# Antibody changes on a Brachyspira PepSY-like protein

The binder, an antibody Fv, covered a surface of strands and loops on a putative beta-lactamase-inhibitor-like PepSY-like domain-containing protein from Brachyspira. This surface held aromatic side chains, small polar residues and a basic stretch.

Target sequence: MDILSSNNLPQKARNFIETYFSNYYLFKVTFNSSYSAVFKGGSSINFNTKGEWTSIIGNGNEIPFNIVEKLAEDNLIEKEIIKTIKDKYTSFNIYRIIKRKNKYEIEINNNIIIIDIEGNILKIKNV

Starting Fv: VH: QVQLVQSGAEVKKPGASVKVSCKAFGYTFTDYGIHWVRQAPGQGLEWVGWIVPDIGFTNYAQKFQGRVTMTRDTSISTAYMELSRLRSDDTAVYYCARDSGDDGDADIWGQGTMVTVSS VL: DIQMTQSPSSVSASVGDRVTIACRASESYDFQVNWYQQRPGKAPQLLIYATDDLQSGVPSRFSGSGSGTDFTLTINSLQPEDFATYYCQQFHDGTLTFGGGTKLEIK

Modelled complex:
């Protein structure tokens, strides 16, 4: 694991943080198998080598849903995911979002849901 | 078209070094990691290590630590693997392969470079 | 230091058969497994990534499954072109490991 300066993040990753996480204080950047931007308070974002986000981790903190909605508006997460969450849950907190090529792993309330890019829930696991 | 093209076959004596090149075409070289994987005749696949061209990060399999160096020249979209102090059991086909950026899957492979080490 | 153990090391089967190849990790991490096909004299090709997702252009007769330490590749309705060696692979903490391979021979 290498500890990096923020300048070593791909430009796309830096732009993502500036756009959606501007209120967060960037504490450190590391690399081991992907880029990890760690914020004060313990939240983090991982990016692939192209600078595309691959996970958002609250580390005990809620991920504000307004950020997730903005990601969907900007086509950085599928809108069908948002629709399914709103349809299934009347009250929820999201703590972790992991992006795969064809599906997402989302920690919501006391569960982890596996949901495909069309918004179909494939699996529900207890945390 | 996305492809990786490797340098030609090499014949080396024990104790020498070999440097294999891997040139990328059809994609942004600095967006993807490059793995090096070898295969001795009749044997399975063995990971040698990888490089992240954008930042120069490398990690090597413990077996090769101290004998392998991976580098790149981003101006010509080319990765290199140099293996030193060669011995006969280093005889293998050496592949470069592009890391997709997710889960360590290698989605594009070079054609392979045969390295023969014989006295 | 994760070791990937494949079984069987070889299998003979007929066209139309269903074949299952197993891969076991020495430790349980929350990682995914990829599968490769290597035809004689050719470079490996990615078949399955993220345990169960088919790579573009791979026929639907191939499928992957598993979690924890136990993963499988299944070929339904074996075809003559499926004669090859198959490898599982993981990538964890910056280190990549292949299984030993399974050679599939057509009877």
């Amino acid at each position: 694991m290498d500890i990096l300066s923020s300048n070593n993040l791909p430009q796309k990753a830096r732009n993502f943080i500036e756009t959606y996480f501007s209120n967060y204080y960037l504490f450190k950047v590391t690399f081991n198998s992907s880029y990890s931007a760690v914020f004060k308070g313990g939240s983090s974002i991982n990016f692939n080598t192209k600078g595309e986000w691959t996970s958002i981790i609250g580390n005990g903190n809620e991920i504000p849903f307004n950020i997730v909605e903005k990601l969907a508006e900007d086509n950085l997460i599928e809108k069908e995911i948002i629709k399914t969450i709103k349809d299934k849950y009347t009250s929820f907190n999201i703590y972790r979002i992991i992006k795969r090529k064809n599906k997402y792993e989302i920690e919501i309330n006391n569960n982890i849901i596996i949901i495909d890019i069309e918004g179909n829930i494939l699996k529900i696991k207890n945390v | 078209q996305v492809q990786l093209v490797q340098s030609g076959a090499e014949v080396k004596k024990p104790g020498a070094s070999v440097k294999v090149s891997c040139k990328a075409f059809g994609y942004t070289f600095t967006d993807y990691g490059i793995h090096w994987v070898r295969q001795a005749p009749g044997q399975g696949l063995e990971w040698v290590g990888w490089i992240v061209p954008d930042i120069g990060f490398t990690n090597y399999a413990q077996k090769f630590q101290g004998r392998v160096t991976m580098t790149r020249d981003t101006s010509i979209s080319t990765a290199y693997m140099e293996l030193s102090r060669l011995r006969s059991d280093d005889t293998a086909v050496y592949y470069c392969a592009r890391d997709s950026g997710d889960d360590g899957d290698a989605d594009i492979w070079g054609q392979g470079t045969m390295v023969t080490v014989s006295s | 230091d994760i070791q990937m153990t494949q079984s069987p090391s070889s299998v003979s089967a007929s066209v139309g058969d269903r074949v299952t190849i197993a891969c076991r990790a020495s430790e349980s991490y929350d990682f995914q497994v990829n599968w490769y096909q290597q035809r004689p004299g050719k470079a490996p090709q990615l078949l399955i990534y993220a345990t169960d997702d088919l790579q573009s252009g791979v026929p639907s007769r191939f499928s992957g499954s598993g979690s924890g330490t136990d993963f499988t590749l299944t070929i339904n309705s074996l075809q003559p072109e499926d004669f090859a060696t198959y490898y599982c692979q993981q990538f964890h903490d910056g280190t990549l490991t292949f299984g030993g391979g399974t050679k599939l021979e057509i009877k």

Binder residues are marked HC (heavy chain) or LC (light chain), and unmarked residues belong to the target. Numbering is sequential along each chain and follows no antibody scheme. All structures and outcomes came from prediction, with nothing measured in an assay. Each mutant was made from, and compared with, the best design so far, called the reference.

## The aromatic patch and its rim

The first mutant combined HC G33L, HC V52F and HC F57L. HC G33 had only grazed T49, HC V52 had rested on F31, and HC F57 had lain against D2 and F31. The set was predicted to boost binding and became the reference.

HC L33 packed against S33 and T49, HC F52 spanned F31, Y35 and T49, and HC L57 kept the old partners. Hydrogen bonds from HC D31 and HC Y32 to K50 were lost, as was HC I55 packing against Y35. Fuller packing around T49 probably outweighed these losses, though no single change could be credited.

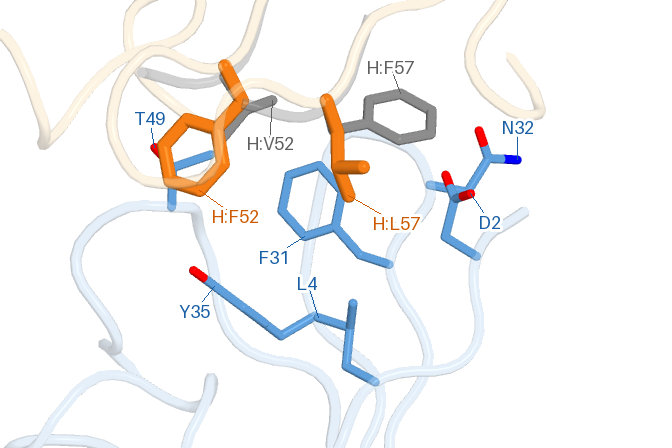
HC V52F and HC F57L near D2, F31, Y35 and T49, with old side chains gray, new ones orange and target residues blue. Dashes in these pictures mark polar contacts in a single prediction; some don't hold up in repeat predictions, and the text doesn't count them.

Next came HC F52W, LC Y49Q and LC F91S. HC F52 had covered F31, Y35 and T49, while LC Y49 had leaned on K101 and LC F91 on S33. This mutant was computed to be strongly unfavorable. It had no reliable pose, so crowding by tryptophan and loss of light-chain aromatic packing remained only possible causes.

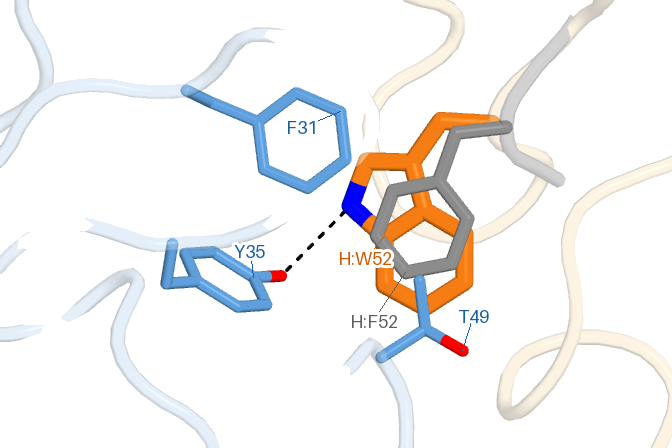
HC F52W beside F31, Y35 and T49.

HC D54K replaced an aspartate that just brushed Y35. The change was computed to be favorable and was carried forward. The lysine lightly touched P10, Y35 and T49, and elsewhere LC Q32 settled against R100. These contacts did not clearly explain the gain.

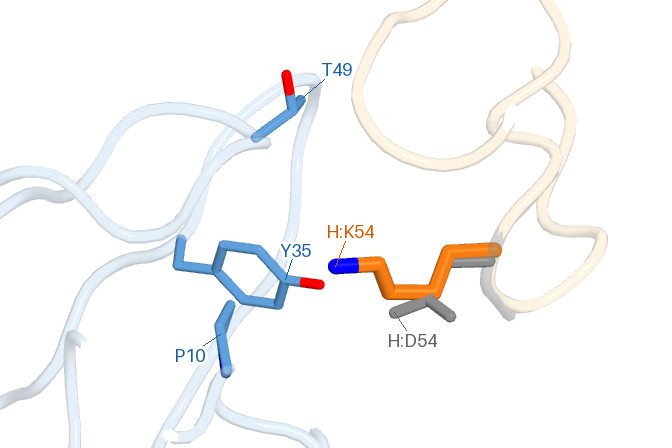
HC D54K with P10, Y35 and T49.

HC L33D put a carboxylate where leucine had packed against S33 and T49. It was predicted to diminish binding sharply, and the complex could not be modelled with confidence. Burying a charge without a compensating partner was a plausible cost.

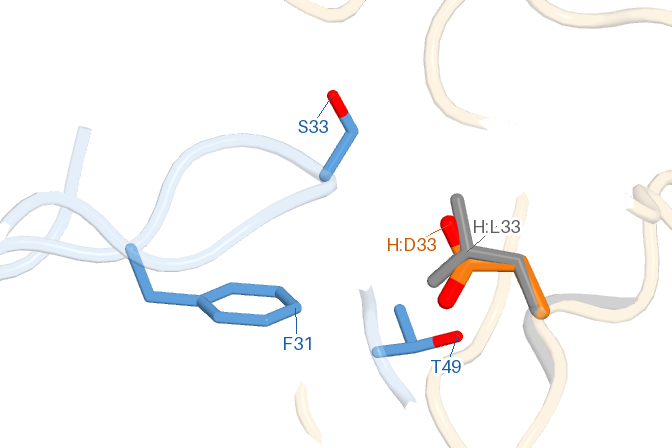
HC L33D near F31, S33 and T49, with the mutant laid onto the earlier design's pose.

Another mutant joined HC K54E, HC I55L and HC L57F. HC K54 had skimmed P10, Y35 and T49, HC I55 had skimmed L4 and N8, and HC L57 had rested on D2 and F31. Predicted binding was about the same, and the reference stood.

HC E54 grazed Y35, HC L55 packed against it, and HC F57 added L4, while HC D102 left K101. The changes may have offset one another, but the result gave no sign that HC position 54 required a positive charge.

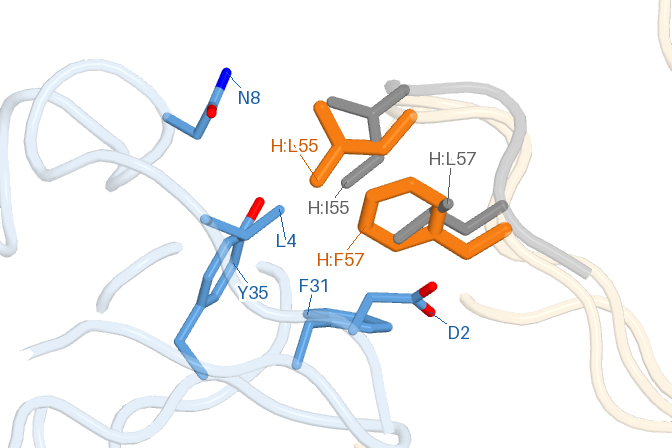
HC L57F and HC I55L among D2, L4, N8, F31 and Y35.

## The heavy-chain loops, from R100 to F31

HC D103E lengthened a CDR-H3 aspartate that formed a salt bridge with R100. The change was computed to be neutral and was not kept. Glutamate made the same bridge, suggesting that either length could reach the flexible arginine.

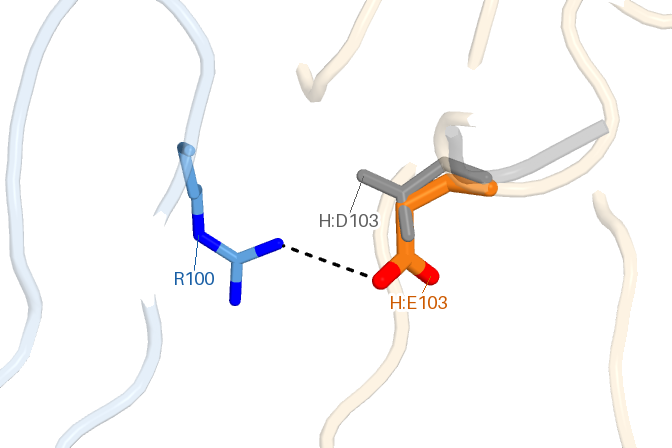
HC D103E beside R100.

HC L57A trimmed the leucine lying on D2 and F31. Predicted binding hardly moved, so leucine stayed. Alanine still touched F31, which also gained packing from HC L33 and HC I55, and HC D102 shifted from K101 to S34. Neighboring residues apparently made up for the smaller side chain.

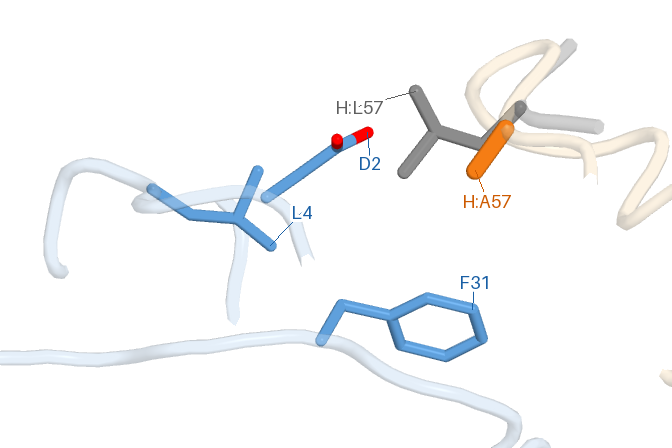
HC L57A with D2, L4 and F31.

HC L33Y placed an aromatic ring where leucine had met S33 and T49. The substitution was computed to be highly unfavorable, and no dependable pose emerged. Together with the aspartate result, this suggested a snug site suited to a medium-sized nonpolar side chain.

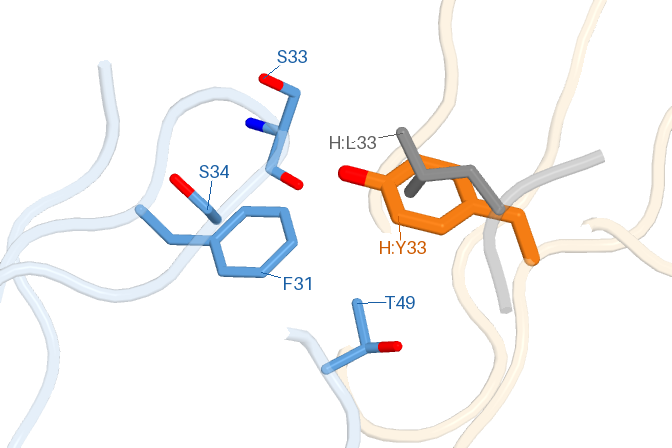
HC L33Y near F31, S33, S34 and T49.

## CDR-H3 and the target loops

HC D102G removed a side chain that had lain against K101. It was predicted to boost binding, and this mutant became the reference.

The backbone of HC G102 hydrogen-bonded to S33, HC G101 formed a backbone-to-backbone hydrogen bond with T49, and HC L33 reached F31. A salt bridge between HC D105 and K101 was lost. Glycine allows backbone angles that other residues disfavor, which probably let the loop settle against S33 and T49.

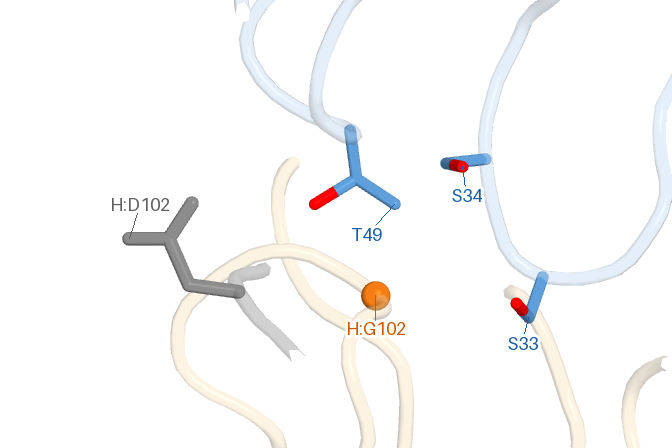
HC D102G near S33, S34 and T49, with the old binder laid onto the new pose.

HC D103E was then tried in this new reference, where the aspartate had no steady target contact. Predicted binding was essentially unchanged, and aspartate was retained. Glutamate merely brushed T54, consistent with a position that contributed little in this loop arrangement.

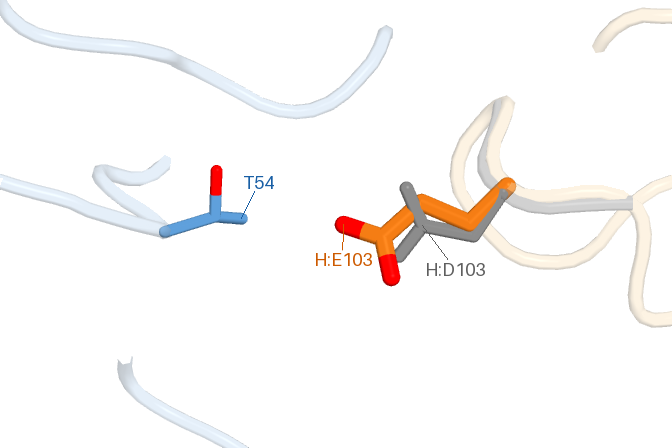
HC D103E beside T54.

The next mutant carried HC F52E, HC G102H and LC G94S. HC F52 had packed against F31, Y35 and T49, HC G102 had bonded to S33, and LC G94 had grazed N32 and S33. Together the changes were predicted to diminish binding greatly. Without a trustworthy pose the cause stayed open, although a charge on the aromatic patch and the loss of loop flexibility were both candidates.

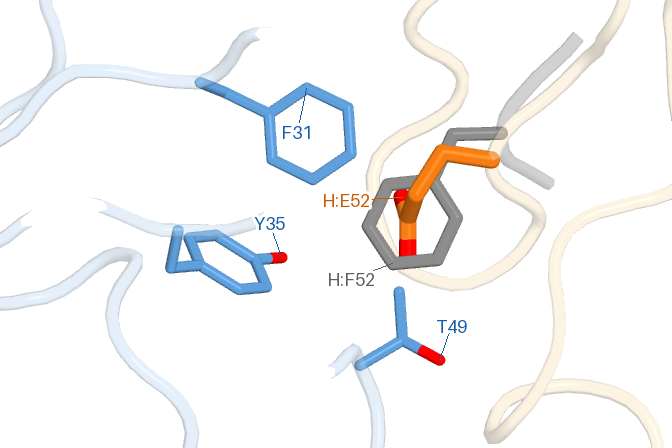
HC F52E with F31, Y35 and T49.

## The polar edges and the central contacts

HC D31H was combined with LC D52W and LC D93L. HC D31 had touched K50 and bonded to T49 through its backbone, LC D52 had formed a salt bridge with K103, and LC D93 had hydrogen-bonded to N32. The mutant was computed to be unfavorable and was set aside.

HC H31 preserved the old contacts, LC W52 packed against K103, and LC L93 bonded to N32 through its backbone. Removing acidic groups opposite a lysine-rich surface, including a partner of K103, may have caused the decline.

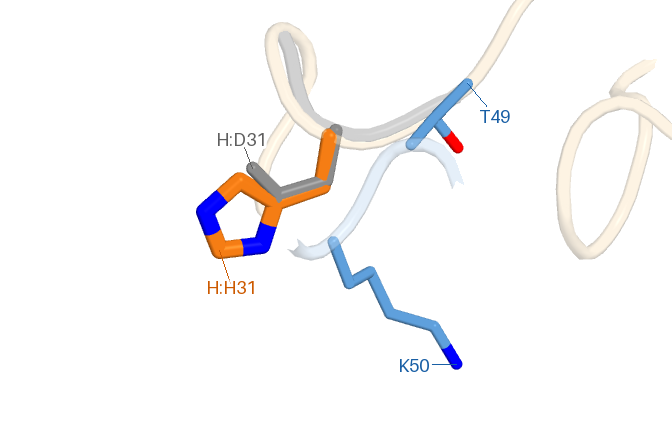
HC D31H beside T49 and K50.

HC G102L added a branched side chain to the residue whose backbone bonded to S33. A large drop in binding was predicted. Leucine lay against K101 and HC D103 regained its bridge with R100, but the CDR-H3 backbone bonds to S33 and T49 disappeared. The loop seemed to revert toward its earlier arrangement, where leucine would suit the basic surroundings less well than aspartate had.

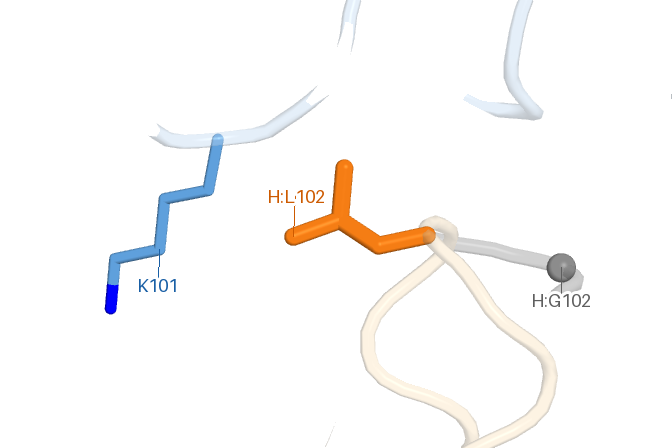
HC G102L beside K101, with the old binder laid onto the new pose.

HC F52L, HC G102H and LC D53Q were introduced together. HC F52 had contacted F31, Y35 and T49, HC G102 had bonded to S33, and LC D53 had formed a salt bridge with K103. The combination was computed to be strongly unfavorable.

HC L52 kept F31 and Y35 but missed T49, HC H102 found no steady partner, and LC Q53 hydrogen-bonded to N102. HC L33 lost S33 and T49, and HC W50 lost S33. HC I55 gained packing against N8, and the LC D93 and LC G94 backbones bonded to S33. These gains apparently could not offset the loosened center, though the individual changes were not separated.

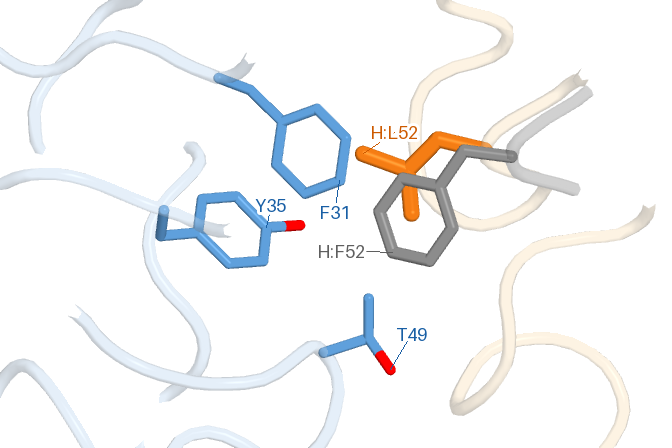
HC F52L with F31, Y35 and T49.

## The whole interface

The best design carried HC G33L, HC V52F, HC D54K, HC F57L and HC D102G. It was predicted to bind far better than the starting Fv, with a confidently modelled interface.

Final Fv: VH: QVQLVQSGAEVKKPGASVKVSCKAFGYTFTDYLIHWVRQAPGQGLEWVGWIFPKIGLTNYAQKFQGRVTMTRDTSISTAYMELSRLRSDDTAVYYCARDSGGDGDADIWGQGTMVTVSS VL: DIQMTQSPSSVSASVGDRVTIACRASESYDFQVNWYQQRPGKAPQLLIYATDDLQSGVPSRFSGSGSGTDFTLTINSLQPEDFATYYCQQFHDGTLTFGGGTKLEIK

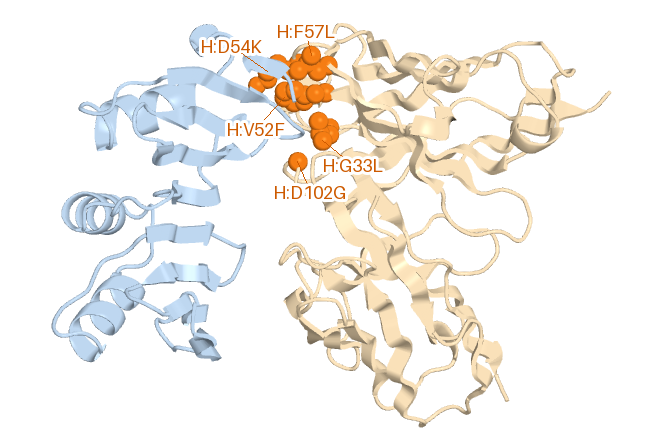
The final complex, with the target pale blue, the binder pale orange and side chains that differ from the start as orange spheres.

The predictions favored close nonpolar packing over F31, S33, Y35 and T49, supplied by HC L33, HC W50 and HC F52. They also favored glycine at HC position 102, with the CDR-H3 backbone bonding to S33 and T49. Acidic LC D52 and LC D53 facing K103, and aromatic LC Y49 and LC F91, appeared worth keeping, although they, like HC F52, were only changed in combinations.

HC position 57 tolerated a range of nonpolar sizes, HC position 103 accepted either acid, and lysine was preferred to aspartate at HC position 54. The clearest things to avoid were an acid or a bulky ring at HC position 33 and a large side chain at HC position 102.